Interviewer: The target is a metallopeptidase from Caldisphaera sp., possibly a single domain of it.

Target sequence: MIKYQKDIKLENLVRCVILSLNMDYIKQDNVFIIRSFNTKTKAVARIYSIPSAIRYVMKIEPIYVIEIISEKFDKLTYDEKVKVIIHELLHIPIGFTGGLRPHGDKVNERIVNKLFKKINLENCIY

Starting nanobody, numbered sequentially along the chain: QVQLVESGGGSVQAGGSLRLSCAASGVIIRDNRMGWFRQAPGKQREFVAAINFIIDEDYYADSVKGRFTITRDNAKNTMYLQMDSLKPEDTAVYYCNARVFYSPNNVRQYWGQGTQVTVSS

Backbone model:
Amino acid sequence: MIKYQKDIKLENLVRCVILSLNMDYIKQDNVFIIRSFNTKTKAVARIYSIPSAIRYVMKIEPIYVIEIISEKFDKLTYDEKVKVIIHELLHIPIGFTGGLRPHGDKVNERIVNKLFKKINLENCIY
Amino acid sequence: QVQLVESGGGSVQAGGSLRLSCAASGVIIRDNRMGWFRQAPGKQREFVAAINFIIDEDYYADSVKGRFTITRDNAKNTMYLQMDSLKPEDTAVYYCNARVFYSPNNVRQYWGQGTQVTVSS
Repeated sequence: MIKYQKDIKLENLVRCVILSLNMDYIKQDNVFIIRSFNTKTKAVARIYSIPSAIRYVMKIEPIYVIEIISEKFDKLTYDEKVKVIIHELLHIPIGFTGGLRPHGDKVNERIVNKLFKKINLENCIY
Repeated sequence: QVQLVESGGGSVQAGGSLRLSCAASGVIIRDNRMGWFRQAPGKQREFVAAINFIIDEDYYADSVKGRFTITRDNAKNTMYLQMDSLKPEDTAVYYCNARVFYSPNNVRQYWGQGTQVTVSS
């Protein structure tokens, strides 16, 4: 059975990445991070958005959930963990308009590695 | 030590164009998120446009999309805002802004003095 759990240290790391990449279009209070356990997947992380029809009916802003698959993520080095976080954040559209940017020109390993080389996480608590 | 100096404001008829400039010193524009904000009398300062050089993206407020464009000259350390199809509601003081990340507890914003844009009917 899949179990979900909050992790404040991981939330702080994600927010630090958002800040250090200057992603000021991301409404940080609308981005949630959870851990999962006993997940049958090859993925290390997943990102969810709420469909626009539901947001319209409920009168809510875009919301994102980043699921960290604990059994795979916890085996990663710190640098690899940061790259996973960058990758998931790149799926959030510029302007925070809702939906997910697909893999392609704006979301790929090359861009993740480029941003990782630029990012300064000195003084980030994790 | 960080200075942002706007220029290029003025008066123009609706439908006209203006180009604002922001000359930066003490900060390198291509290392930061640079932006334009505006403030009409009696209103809160509002976002207009930004270019984030770290992630290589530019973005615009919905009210200006398709009419305003950010450009730059990295050699002159200068950012521009091209404003086309101007409307009376674009009348405001326009501010250049730099958002600089030093640490998670020290993200600073720097502002220019502002330049007046007036669009008449």

Designer: Every structure and binding effect here is predicted by computation rather than measured.

Interviewer: Does the first trial, p.Ile55Leu in CDR2, strengthen binding?

Designer: No, predicted binding gets weaker. Leucine meets the same target residues as isoleucine: Met23, Tyr25 and Leu115. However, binder Ile54 and Arg99 lose backbone hydrogen bonds to target Lys118 and Asn22, respectively, so the different branching may unsettle the surrounding fit.

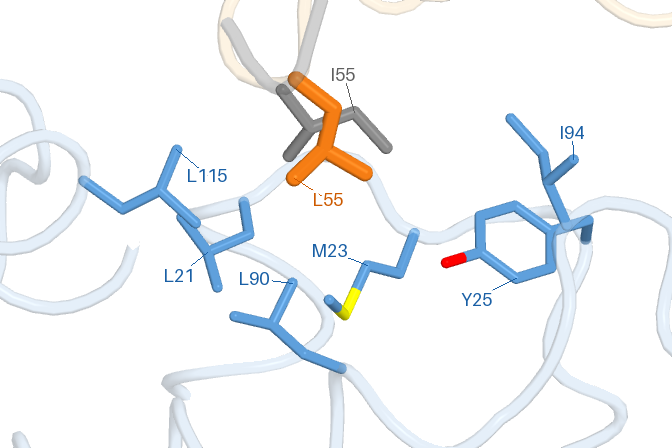
The p.Ile55Leu edit near target Met23, Tyr25 and Leu115, with the old side chain gray, the new one orange and target residues blue. Each close-up shows one of several predicted models, with close polar atoms joined by dashes; the discussion ignores those that don't recur across predictions.

Interviewer: Is p.Glu57Val, also in CDR2, a downgrade?

Designer: Yes, a large predicted downgrade, with no reliable bound arrangement. Glu57 rests against target Ile94 and forms salt bridges with target Arg101 and Lys106. Valine cannot pair with those positive charges, which probably explains the loss.

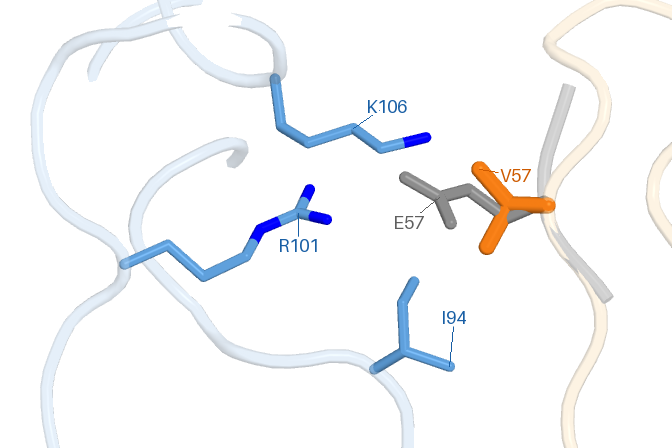
The p.Glu57Val variant laid onto the earlier pose, beside target Ile94, Arg101 and Lys106.

Interviewer: How would you categorise p.Tyr59Trp in CDR2 with p.Ser103Tyr in CDR3?

Designer: Strongly affinity-reducing in the prediction, and the binder's placement becomes uncertain. Tyr59 hydrogen-bonds to target Asp24 and lies against Tyr25 and Ile94, while Ser103 touches target Asn123. Both replacements add bulk, but this trial cannot separate their effects.

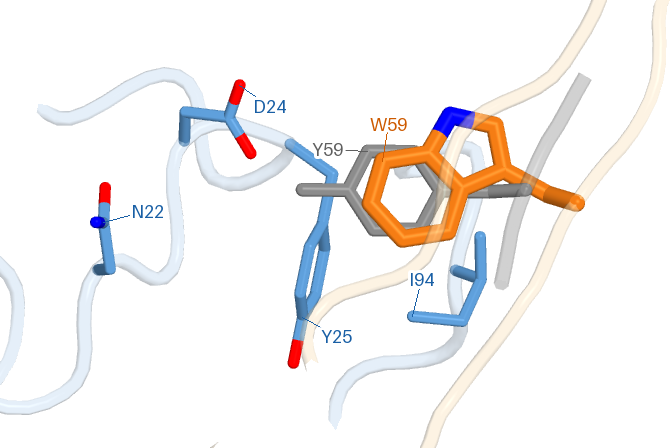
The p.Tyr59Trp edit near target Asp24, Tyr25 and Ile94.

Interviewer: Does p.Val100Ile in CDR3 damage the interface?

Designer: No, binding is predicted to benefit, and this becomes the baseline. Val100 has no consistent contact with the target, and isoleucine only grazes target Asn22. That hardly explains the gain, though the extra carbon might help support the loop.

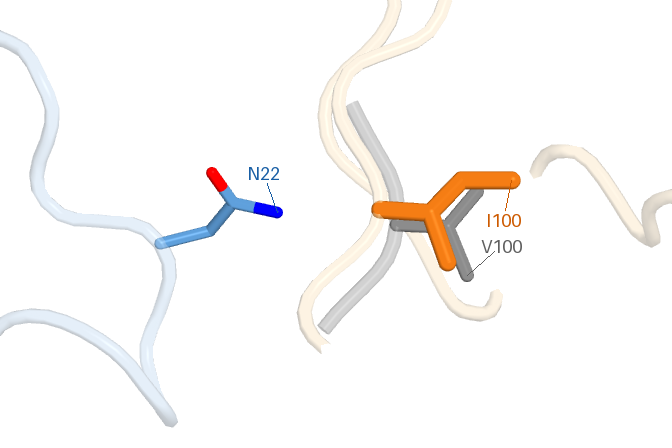
The p.Val100Ile edit beside target Asn22.

Interviewer: Does combining p.Tyr59Leu, p.Ile100Lys, p.Phe101Glu and p.Tyr102Phe strengthen binding?

Designer: No, predicted binding gets much weaker, and no dependable pose emerges. Leu59 lacks the hydroxyl for bonding to target Asp24. Glu101 puts a charge where phenylalanine covers target Leu19 and Ser20, a plausible mismatch. Ile100 and Tyr102 only brush the target to begin with. No single edit can take the blame.

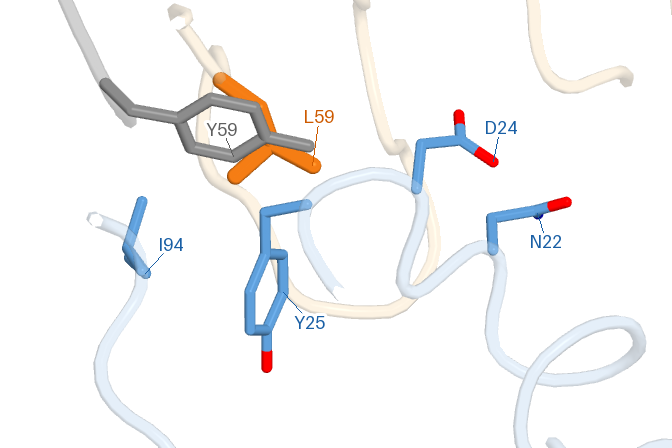
The p.Tyr59Leu edit near target Asp24, Tyr25 and Ile94.

Interviewer: Is p.Asp56Arg in CDR2 with p.Arg99Tyr in CDR3 a downgrade?

Designer: Yes, a steep one in the model, which cannot place the binder with confidence. Arg99 makes two hydrogen bonds with target Asn22 and lies against Asp24, a polar setting that a rigid ring may fit poorly. Asp56 sits at the edge of target Lys106, where arginine could be repelled. Either edit might be responsible.

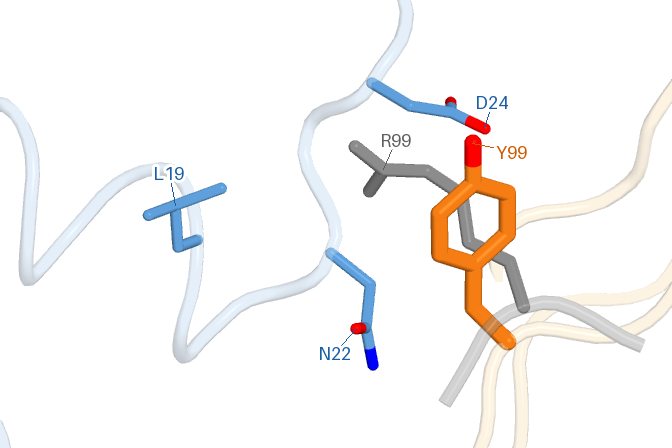
The p.Arg99Tyr edit near target Leu19, Asn22 and Asp24.

Interviewer: Which category fits p.Phe53Lys in CDR2?

Designer: Sharply affinity-reducing, as modelled, with no trustworthy pose. Phe53 makes only glancing contact with target Lys118, so lost contacts explain little. The ring may instead help hold CDR2 in shape.

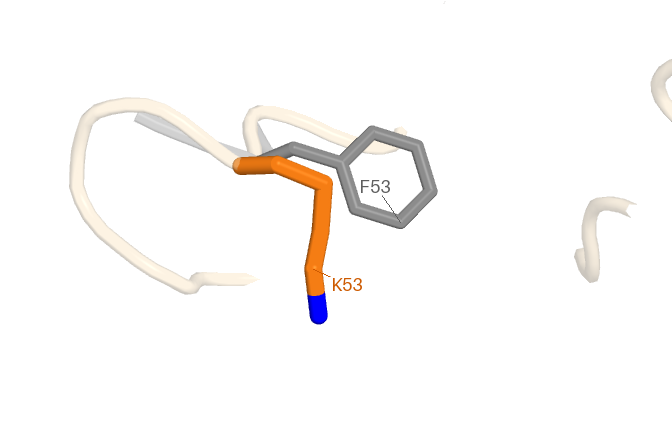
The p.Phe53Lys edit, with no target residue close enough to be drawn.

Interviewer: Do p.Phe101Val and p.Pro104Met, both in CDR3, harm the interface?

Designer: No, the prediction improves, and both join the baseline. Val101 keeps phenylalanine's contact with target Leu19 but gives up Ser20. Pro104 touches target Cys16, Asn123 and Cys124, whereas Met104 settles on Cys16 and Leu19. A small hydrophobic side chain and a flexible one may cover this helical surface better together, but neither is tested alone.

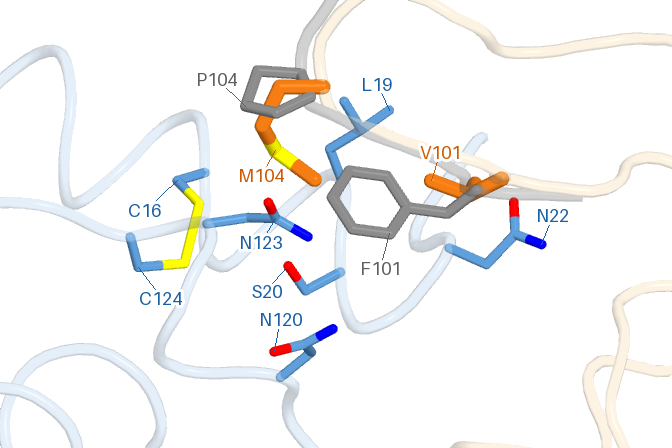
The p.Pro104Met and p.Phe101Val edits near target Cys16, Leu19, Ser20 and Asn123.

Interviewer: Does p.Phe53Leu with p.Ile55Leu strengthen binding?

Designer: No, computed binding is far weaker. Leu53 still just skims target Lys118. Position 55, though, leaves target Leu21, Met23, Tyr25 and Leu115 and makes only faint contacts around Leu90, Ile94 and Ile111. That suggests the loop or the whole binder shifts, perhaps for want of the ring at 53.

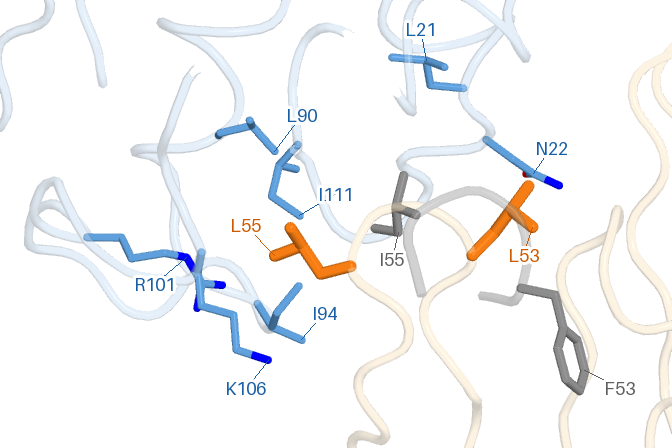
The p.Ile55Leu and p.Phe53Leu edits with target Leu21, Leu90, Ile94 and Ile111.

Interviewer: Should p.Asn52Asp in CDR2 be considered a downgrade?

Designer: Yes, a major predicted downgrade that leaves the pose unresolved. Asn52 hydrogen-bonds to the backbone of target Leu21 and Asn22. Aspartate is nearly the same shape, but it swaps a hydrogen-bond donor for a negative charge, which would likely sit badly against backbone carbonyls.

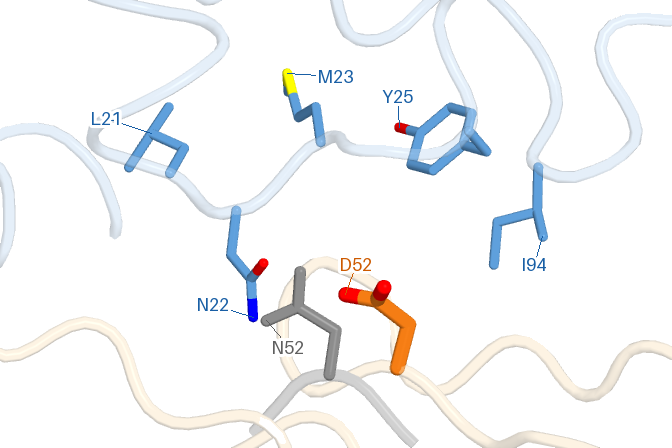
The p.Asn52Asp edit beside target Leu21, Asn22 and Met23.

Interviewer: How do you classify p.Asp31Asn in CDR1 with p.Arg108Tyr in CDR3?

Designer: Affinity-reducing, by prediction. Each edit removes a charge, but neither position holds a lasting contact with the target before or after. The contacts leave this result unexplained.

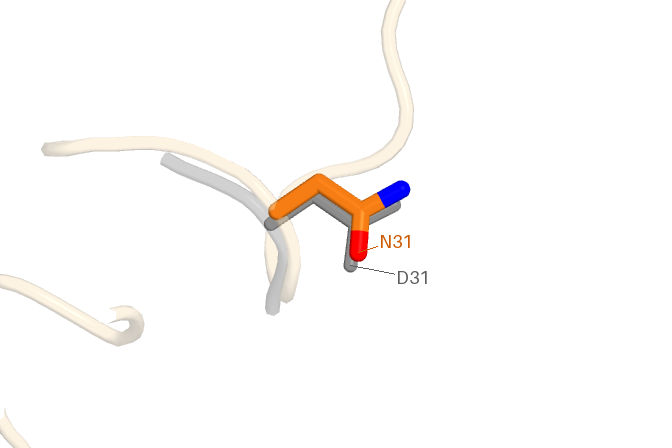
The p.Asp31Asn edit, with no target residue near enough to show.

Interviewer: On the present baseline, does p.Ile55Leu alone damage the interface?

Designer: Yes, modelled binding suffers. Leucine keeps target Met23, Tyr25 and Leu115 but loses Leu21, which isoleucine now reaches. Binder Glu57 also loses its salt bridge to target Lys106. The drop is smaller than with p.Phe53Leu included, which supports a role for Phe53.

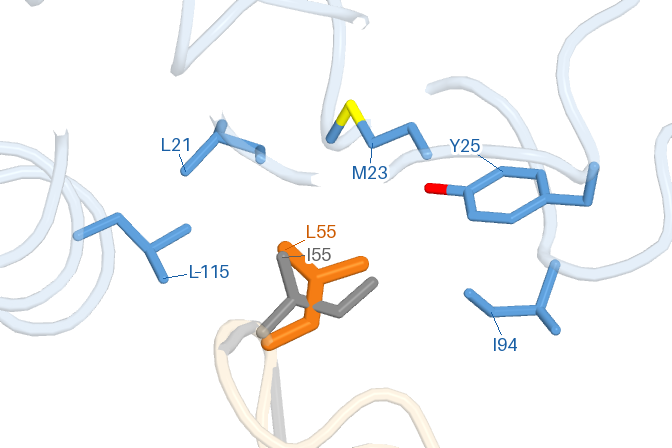
The p.Ile55Leu edit among target Leu21, Met23, Tyr25 and Leu115.

Interviewer: Do p.Ile28Thr and p.Ile29Leu in CDR1, together with p.Ile55Leu and p.Tyr59Trp, strengthen binding?

Designer: Yes, predicted binding strengthens, and all four enter the baseline. Neither CDR1 position steadily touches the target. Leu55 again loses target Leu21, and the bridge from Glu57 to target Lys106 goes too. Trp59 gives up tyrosine's hydrogen bond to target Asp24, keeps Tyr25 and Ile94, and adds Gly95.

The broader ring could be offsetting those losses, though nothing isolates it. Tryptophan can evidently fit here, so its earlier poor showing may reflect p.Ser103Tyr or the different background.

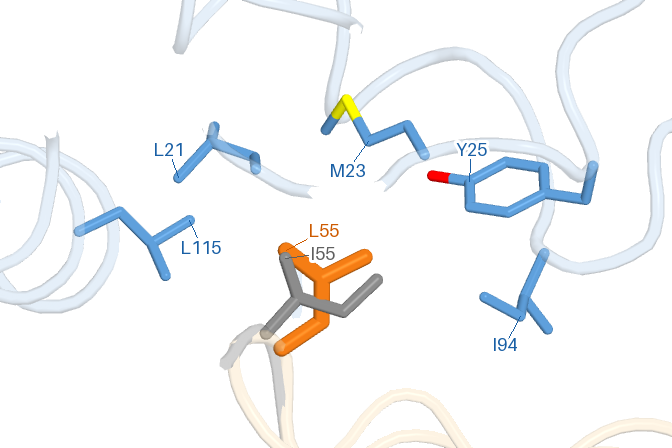
The p.Ile55Leu edit near target Leu21, Met23, Tyr25 and Leu115.

Interviewer: Is the set p.Asn32Lys, p.Leu55Ile, p.Glu57His and p.Asp58Tyr a downgrade?

Designer: Yes, a large computed downgrade. His57 stays on target Ile94, but the salt bridge to target Arg101 becomes a hydrogen bond. Lys32 loses a light touch on target Asn22, while positions 55 and 58 keep their partners. Binder Trp59 also slips off target Tyr25 and Gly95. Losing the charge at 57 is a plausible cause, but four things change at once.

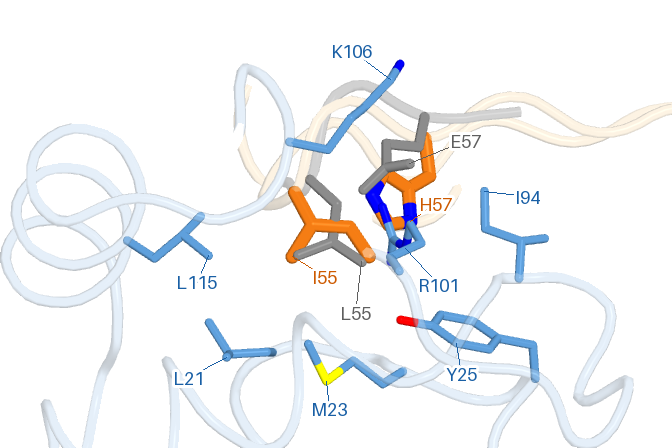
The p.Leu55Ile and p.Glu57His edits near target Tyr25, Ile94, Arg101 and Leu115.

Interviewer: Where do p.Glu57Ser and p.Arg99Ser fall as a pair?

Designer: They are predicted to be strongly affinity-reducing. Ser57 touches target Ile94 but forms no salt bridge with target Arg101. Ser99 keeps the backbone hydrogen bond to target Asn22, losing the other bond and the contact with Asp24. Binder Val101 and Val107 also come off target Leu19, so shortening both side chains seems to loosen the wider interface.

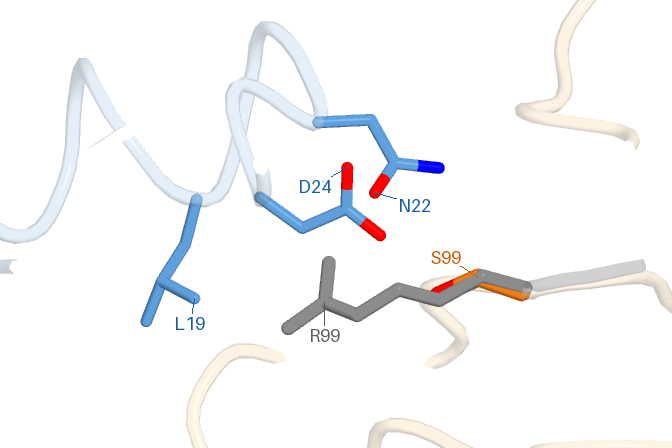
The p.Arg99Ser edit near target Leu19, Asn22 and Asp24.

Interviewer: Does p.Asn52Ser damage the interface?

Designer: Yes, binding is expected to suffer. The hydrogen bonds to the backbone of target Leu21 and Asn22 disappear, probably because serine is too short. A new salt bridge between binder Asp31 and target Lys118 does not make up for it. With the aspartate result, this suggests that both the reach and the neutral amide of asparagine matter.

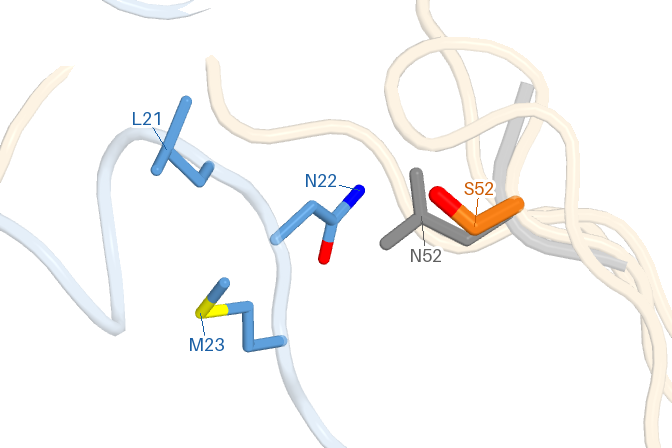
The p.Asn52Ser edit beside target Leu21, Asn22 and Met23.

Interviewer: Does p.Arg99Ser by itself strengthen binding?

Designer: No, predicted binding weakens. Again only the backbone hydrogen bond to target Asn22 survives, and the Asp24 contact goes, so arginine's long polar side chain appears useful. The loss is milder than with p.Glu57Ser added, which implicates Glu57 as well.

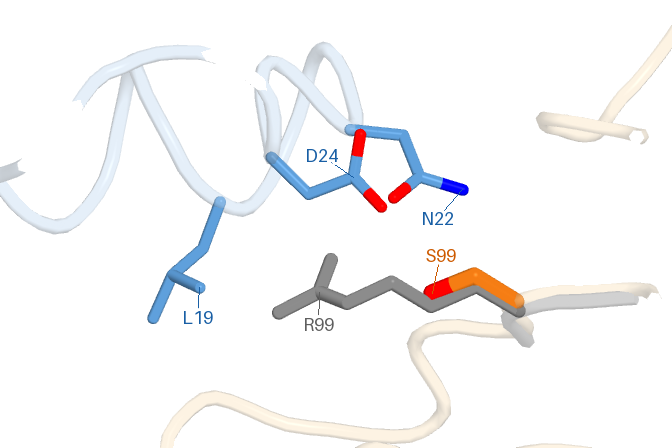
The p.Arg99Ser edit with target Leu19, Asn22 and Asp24.

Interviewer: Which design comes out best overall?

Designer: The one carrying p.Ile28Thr, p.Ile29Leu, p.Ile55Leu, p.Tyr59Trp, p.Val100Ile, p.Phe101Val and p.Pro104Met. It is predicted to bind far better than the starting nanobody, with a confidently modelled interface.

Its sequence is: QVQLVESGGGSVQAGGSLRLSCAASGVTLRDNRMGWFRQAPGKQREFVAAINFILDEDWYADSVKGRFTITRDNAKNTMYLQMDSLKPEDTAVYYCNARIVYSMNNVRQYWGQGTQVTVSS

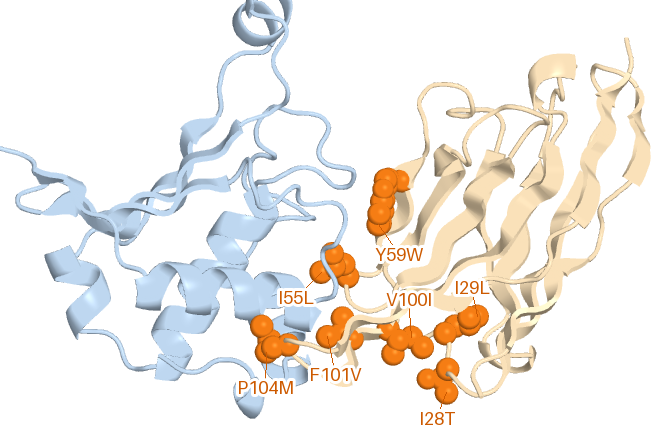
The whole final complex, with the target pale blue, the binder pale orange and side chains that differ from the start as orange spheres.

Interviewer: What does this target want from a binder?

Designer: The predictions favor keeping a set of polar anchors. Binder Asn52 bonds to the backbone of target Leu21 and Asn22, Arg99 engages target Asn22 and Asp24, and Glu57 pairs with target Arg101. Binder Arg33 forms a salt bridge with target Asp24, although no trial varies it.

Around those anchors, they favor hydrophobic side chains. Binder Ile54 lies on target Leu21, position 55 on Met23, Tyr25 and Leu115, and an aromatic ring at 59 on Tyr25 and Ile94. In CDR3, Val101, Met104 and Val107 cover target Leu19, with Met104 also reaching Cys16. Phe53 and Ile100 are favored despite scant contact.

The changes to avoid are removing the negative charge at 57, replacing the amide at 52, shortening Arg99 and losing the ring at 53. Leucine at 55 scores below isoleucine as a lone edit, so the predictions support it only alongside the edits it arrives with.